The target was an inorganic diphosphatase from Alphaproteobacteria: MARSKLLLELEPYDKKSGALRVIIETPKGSRNKYDYDPDSDTFELAKVLPEGMNFPFDFGFVPSTLAPDGDPLDVLVLTDAPAVPGCTLKARPLGAIEARQKEKGSDWIRNDRLIALAERARVHDSARSLDDLGPHVLKDIKGFFINYNRLFDKQFECIKDVGPKRAARLIEDAQKLFRKKH

The starting design was a helical minibinder of 63 residues: GERERRLAYESLRLVRRLLEEVPEGTEDREMLEFLEEIVERKLRENEFTETDAAMIPYYAKFY

Here is the predicted structure of the unmutated complex.
Amino acid sequence: MARSKLLLELEPYDKKSGALRVIIETPKGSRNKYDYDPDSDTFELAKVLPEGMNFPFDFGFVPSTLAPDGDPLDVLVLTDAPAVPGCTLKARPLGAIEARQKEKGSDWIRNDRLIALAERARVHDSARSLDDLGPHVLKDIKGFFINYNRLFDKQFECIKDVGPKRAARLIEDAQKLFRKKH
Amino acid sequence: GERERRLAYESLRLVRRLLEEVPEGTEDREMLEFLEEIVERKLRENEFTETDAAMIPYYAKFY
């Protein structure tokens, strides 16, 4: 079995259930940011956040997708407890925060954040869209990424909150970009 | 292939049946209309896959 790109090339939807597949890189509550390294097939410590700053939810990617920044499409997954790096899970998209990011000396690049509910979650299990999460969840996610990016000399600007229909289109577009590059 | 096209037509039939039951202007209706558009496009472009056949009913079931 070829191992060099296994997680990046998994099917983005589970063929039996149809749920979105997510590979978790960084667990909810982690000060450590882990990134998947496809060359070594490992999850490497990429960044450490200051004391008191933690990822608000499990953070990972949808396999077989490509975003404008050259990485797979990012997703925050609402779970009841933290996952582990490398965990795969099935999730239902609730929407996305459409956003853009700018590194010093570069142009703005789209940097959207999908928001999805783990299929087996007990908290929020009736949620169908971002509106069902209440005002604190999205506000906290937005504040986190604004501050997170600022710490690493990047600007992060939230453009618009979008529902599950638009999230599904974002995933489809990312799949198209992935297929063009491969 | 012929199998994927059959699955696409089955998916389209499902979505259209559900559209008959859902009021216009609701989020459920808008999602079903999007799913119909996706199936029609992928069928037209010969891009519909087994993964799509699983994904369409999943979305339709929860939205």

The target surface in question included a helix carrying P164, K165, A168, R169, I171 and E172, a mixture of nonpolar and charged side chains. Beside it lay a strand with R92 and P93, and loops bearing Y13 to A19, E119 and R128. Nothing was measured in a laboratory: the structures and the effect of every edit were computed. Each mutant was compared with the parent, meaning the best design up to that point.

The first mutant combined F34Y in the binder's second helix with A54H, Y58T and Y59V in its third. The starting design could not be placed reliably on the target, so the old residues had no assignable partners. The mutant was a poorer predicted binder. It also lacked a dependable placement, and no single edit could be blamed.

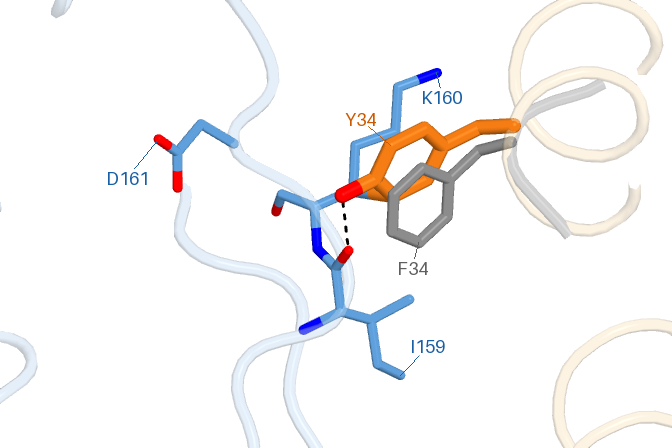
F34Y is shown near target I159, K160 and D161, with the old side chain gray, the new one orange and the target's residues blue. Here and below, any dashes link polar atoms that lie close in one sampled model; the text follows the consensus of the predictions, so the two can differ.

F34L, made alone, exchanged the aromatic ring at binder position 34 for a smaller, branched side chain. This too gave a poorer predicted binder, with no trustworthy contacts to explain why.

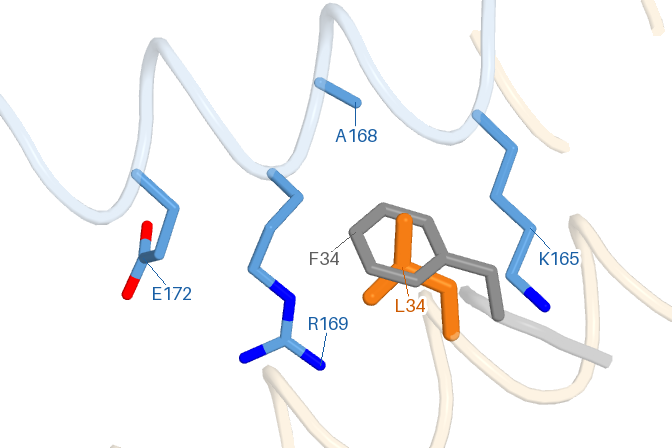
F34L is shown with target K165, A168, R169 and E172.

T51Y, M55W, Y58L and Y63D reworked the third helix and the tail of the same unplaced parent. Predicted binding was poorer. The complex remained uncertain, and the effects of the four edits could not be separated.

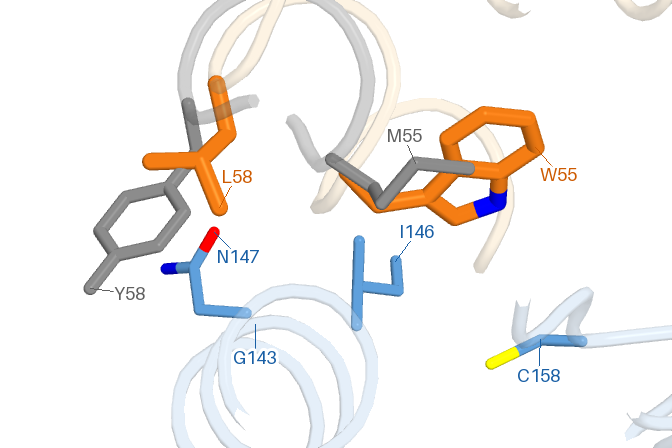
Y58L and M55W appear with target G143, I146, N147 and C158.

E30Y replaced an acid on the second helix, its partners still unknown, with an aromatic residue. The result was a poorer predicted binder that again found no settled position, so the starting design remained the parent.

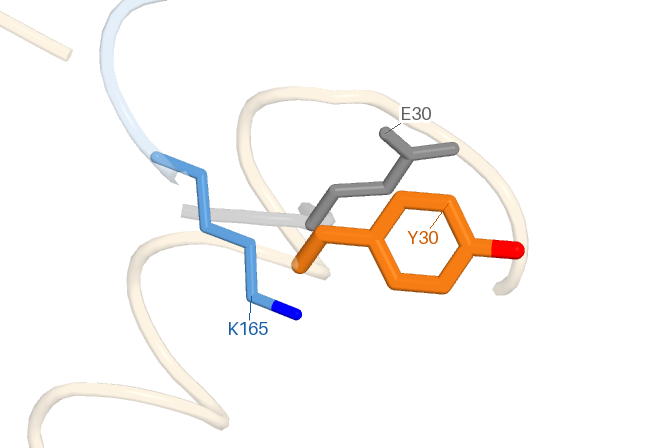
E30Y is drawn with target K165.

Y59W enlarged an aromatic residue of the third helix that had no defined contacts. The mutant was a better predicted binder and became the parent. The binder now took up a credible position, with W59 resting against target P93, P164 and A168. The broad indole ring probably covered this nonpolar patch between strand and helix more fully than tyrosine could alone.

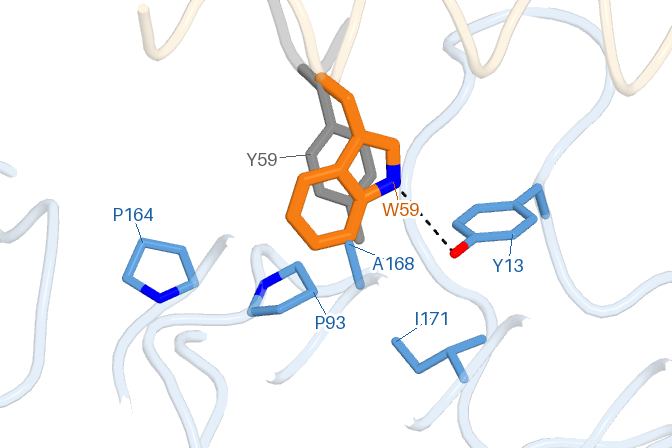
Y59W is shown among target Y13, P93, P164, A168 and I171.

E27R reversed the charge of a second-helix residue that had no lasting contact with the target. Predicted binding was essentially unchanged, and the edit was not kept. The arginine only grazed target R128 and S129, apparently too lightly to matter.

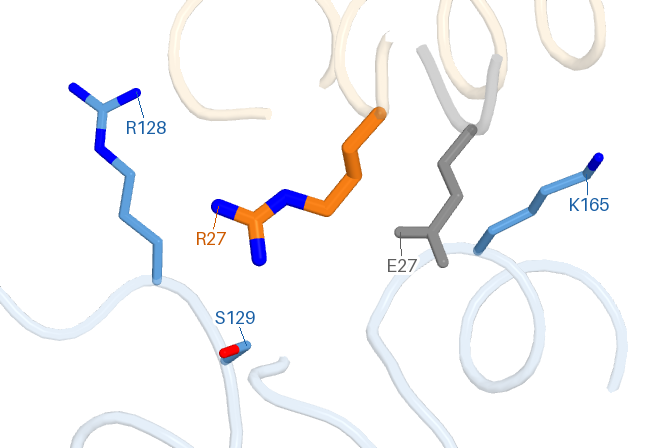
E27R appears with target R128, S129 and K165.

F62Y added a hydroxyl to a third-helix ring that lay against target R92 and R128. The mutant was neither a better nor a poorer predicted binder, and the parent stood. Y62 still leaned on R92 and made a backbone hydrogen bond to R128. Elsewhere, binder E30 gained a salt bridge to target K165 while binder Y58 lost its packing against target E119, so gains and losses may have cancelled.

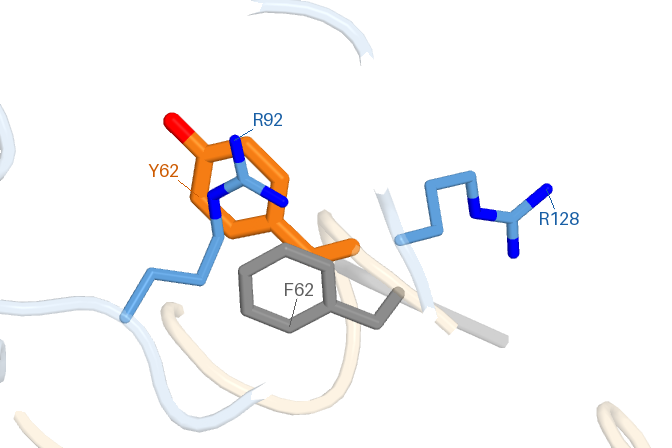
F62Y is shown with target R92 and R128.

E27T, E30D, E50Y and K61R came together. In the parent, E30 and E50 merely brushed target K165 and K15, respectively, while E27 and K61 had no regular partner. The combination made a poorer predicted binder, which could no longer be placed with confidence. Shortening or removing acids near lysines may have weakened electrostatic attraction, though such faint contacts explained little.

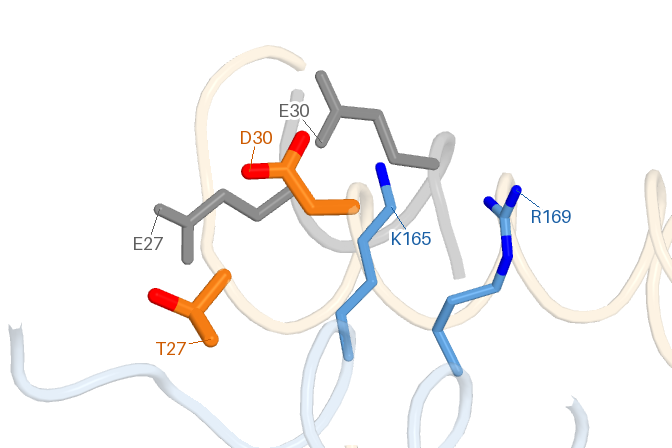
E30D and E27T are drawn with target K165 and R169.

Y58P changed a third-helix tyrosine that lay against target G18, A19 and E119 and hydrogen-bonded to E119. This mutant was a far poorer predicted binder, and its position on the target became uncertain. Proline offered neither an aromatic ring nor a backbone NH for helical hydrogen bonding, so it probably both removed contacts and distorted the helix next to W59.

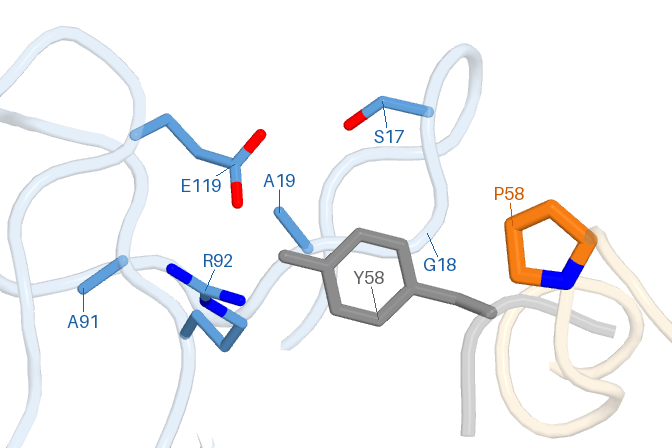
Y58P is shown with target S17, G18, A19, A91, R92 and E119.

I38T put a smaller, polar residue in place of a second-helix isoleucine that touched target E172. It yielded a comparable predicted binder and was not carried forward. T38 made no persistent contact, while binder D28 and Y63 gained polar interactions with target R128, and binder E27 came near the like-charged target D131. The isoleucine contact seemed dispensable, or at least replaceable.

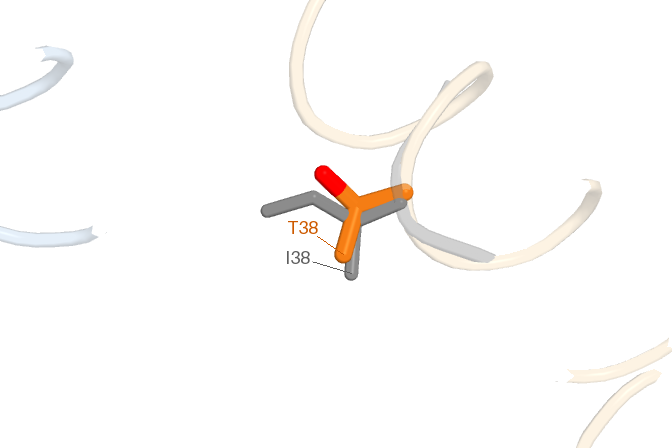
I38T is shown with no target residue near enough to be drawn.

Another mutant joined E27S, at a position without a steady partner, to T51D, A54V and M55L. Binder T51 and M55 had rested on target Y13, and A54 on target K15. A far poorer predicted binder resulted, with no reliable placement. Putting a charge beside Y13 while reshaping the neighbouring nonpolar side chains may have spoiled the fit to this loop, but no edit was tested alone.

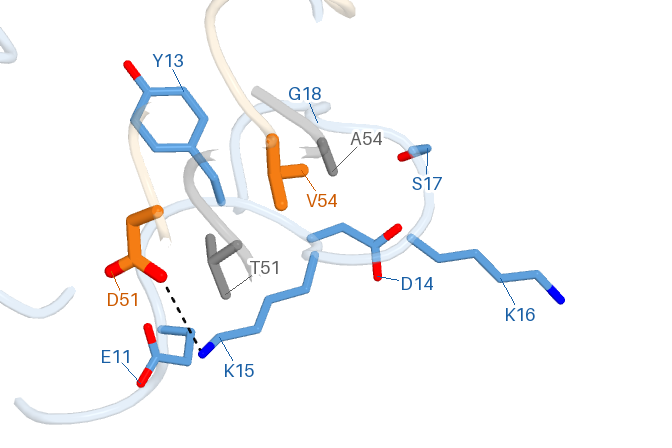
A54V and T51D appear with target E11 and the loop from Y13 to G18.

M31F replaced a flexible second-helix methionine that contacted target P164 and K165. It produced a better predicted binder and joined Y59W in the parent. F31 lay against K165 and A168, where a rigid ring plausibly suited the lysine's hydrocarbon stem and the alanine's methyl group. Binder D28 also gained a salt bridge to K165, and binder E30 a backbone hydrogen bond to target R169, although Y58 lost its hold on target E119.

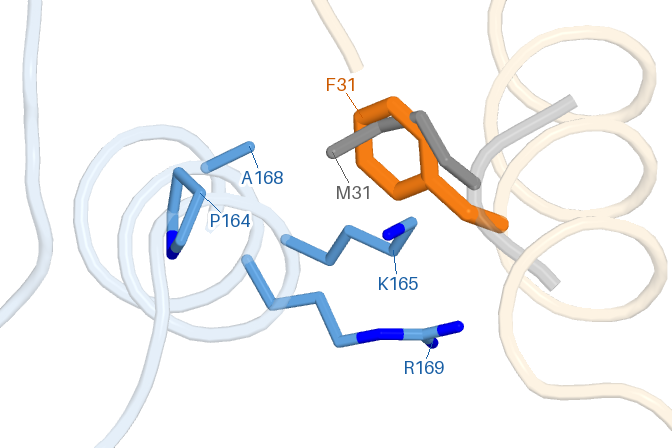
M31F is drawn with target P164, K165, A168 and R169.

F62Y was then made in this new parent, where F62 touched only target R128. This time the mutant was a better predicted binder, and the edit was kept. Y62 hydrogen-bonded to the backbone of target P93, sat against P164 and made a backbone hydrogen bond to K165. Binder W59 added packing and a hydrogen bond with target Y13, and binder E50 reached target K15. The two F62Y mutants differed only at position 31, suggesting that F31 had seated the binder so that the hydroxyl could find a partner.

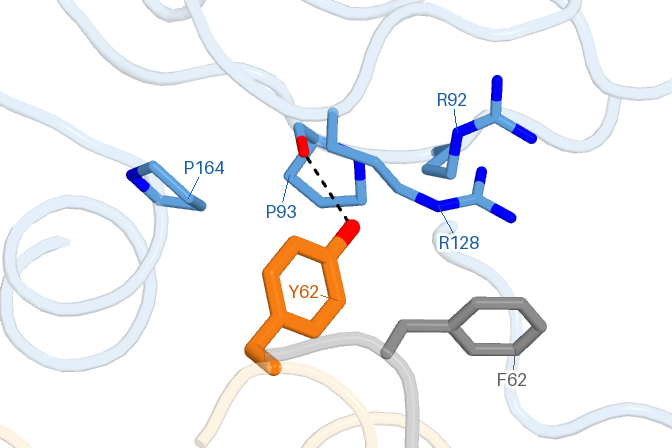
F62Y is shown with target R92, P93, R128 and P164.

The reversions F31M and W59Y were combined with I38T and M55W. In the parent, F31 touched target K165 and A168, I38 touched E172, M55 touched Y13, and W59 spanned Y13, P93, P164 and A168. The mutant was about as good a predicted binder as the parent, which was retained. The binder shifted: M31 kept K165, T38 lost contact, W55 reached both Y13 and A168, and Y59 met P164 and A168 while hydrogen-bonding to the P164 backbone. The salt bridge from binder D28 to K165 disappeared, and one formed from binder K42 to E172. A tryptophan at 55 may have made up for the smaller ring at 59, though that was not isolated.

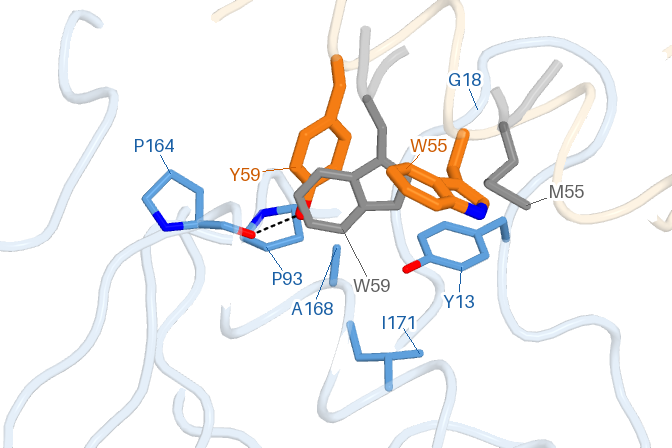
W59Y and M55W appear with target Y13, G18, P93, P164, A168 and I171.

F34L returned in the company of E47D, A60L and K61Q. Binder F34 had lain against target A168, R169 and E172, whereas the other three residues had no stable contacts. The mutant proved a better predicted binder, and all four edits were kept. L34 retained the same partners, and the other three stayed off the interface. Binder E37 gained a salt bridge to R169 as E30 lost its hydrogen bond there, while T51 and Y58 gained packing against target K15 and E119, respectively. Like-charge approaches of binder R41 to target K176 and binder K42 to target R179 also vanished. Leucine may have let the helices settle differently, but the credit could not be assigned, and F34L alone had been unfavourable in the starting design.

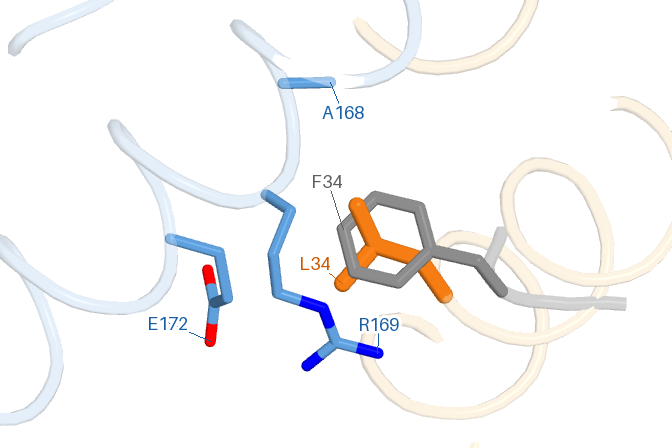
F34L is drawn with target A168, R169 and E172.

That mutant was the best design overall, a far better predicted binder than the start, with a confidently modelled interface. It carried M31F, F34L, E47D, Y59W, A60L, K61Q and F62Y: GERERRLAYESLRLVRRLLEEVPEGTEDREFLELLEEIVERKLRENDFTETDAAMIPYWLQYY

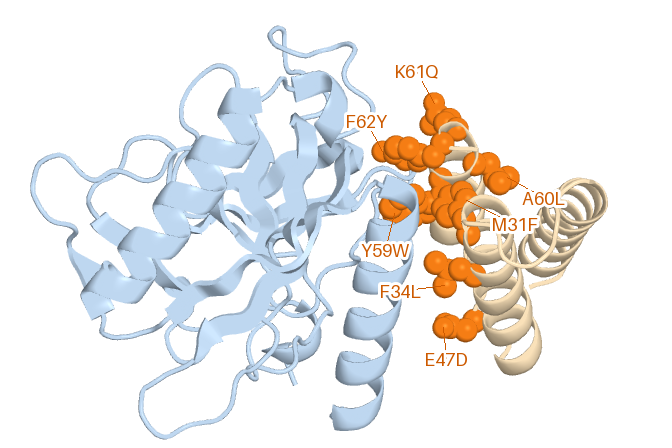
The whole final complex is shown with the target pale blue, the binder pale orange and the side chains that differ from the start as orange spheres.

The predictions favoured a binder that laid large aromatic side chains on the target's nonpolar patch and surrounded them with complementary charges. On the third helix, this meant tryptophan at 59 against target Y13, P93, A168 and I171, and, with F31 present, tyrosine at 62 to hydrogen-bond to the P93 backbone. Binder Y58 covered target G18, A19 and E119, while the uncharged T51 and M55 met Y13. On the second helix, phenylalanine at 31 and a nonpolar residue at 34 lined the target helix from K165 to E172. At the rim, binder acids D28, E37 and E50 paired with target K165, R169 and K15, respectively, and binder R41 with target E172.

The predictions disfavoured proline at 58, along with grouped edits that reshaped the face meeting Y13 and K15 or trimmed the peripheral acids. Single edits at 27 and 38 made little difference. Context mattered as well, since F62Y raised predicted binding only after another interface residue had changed.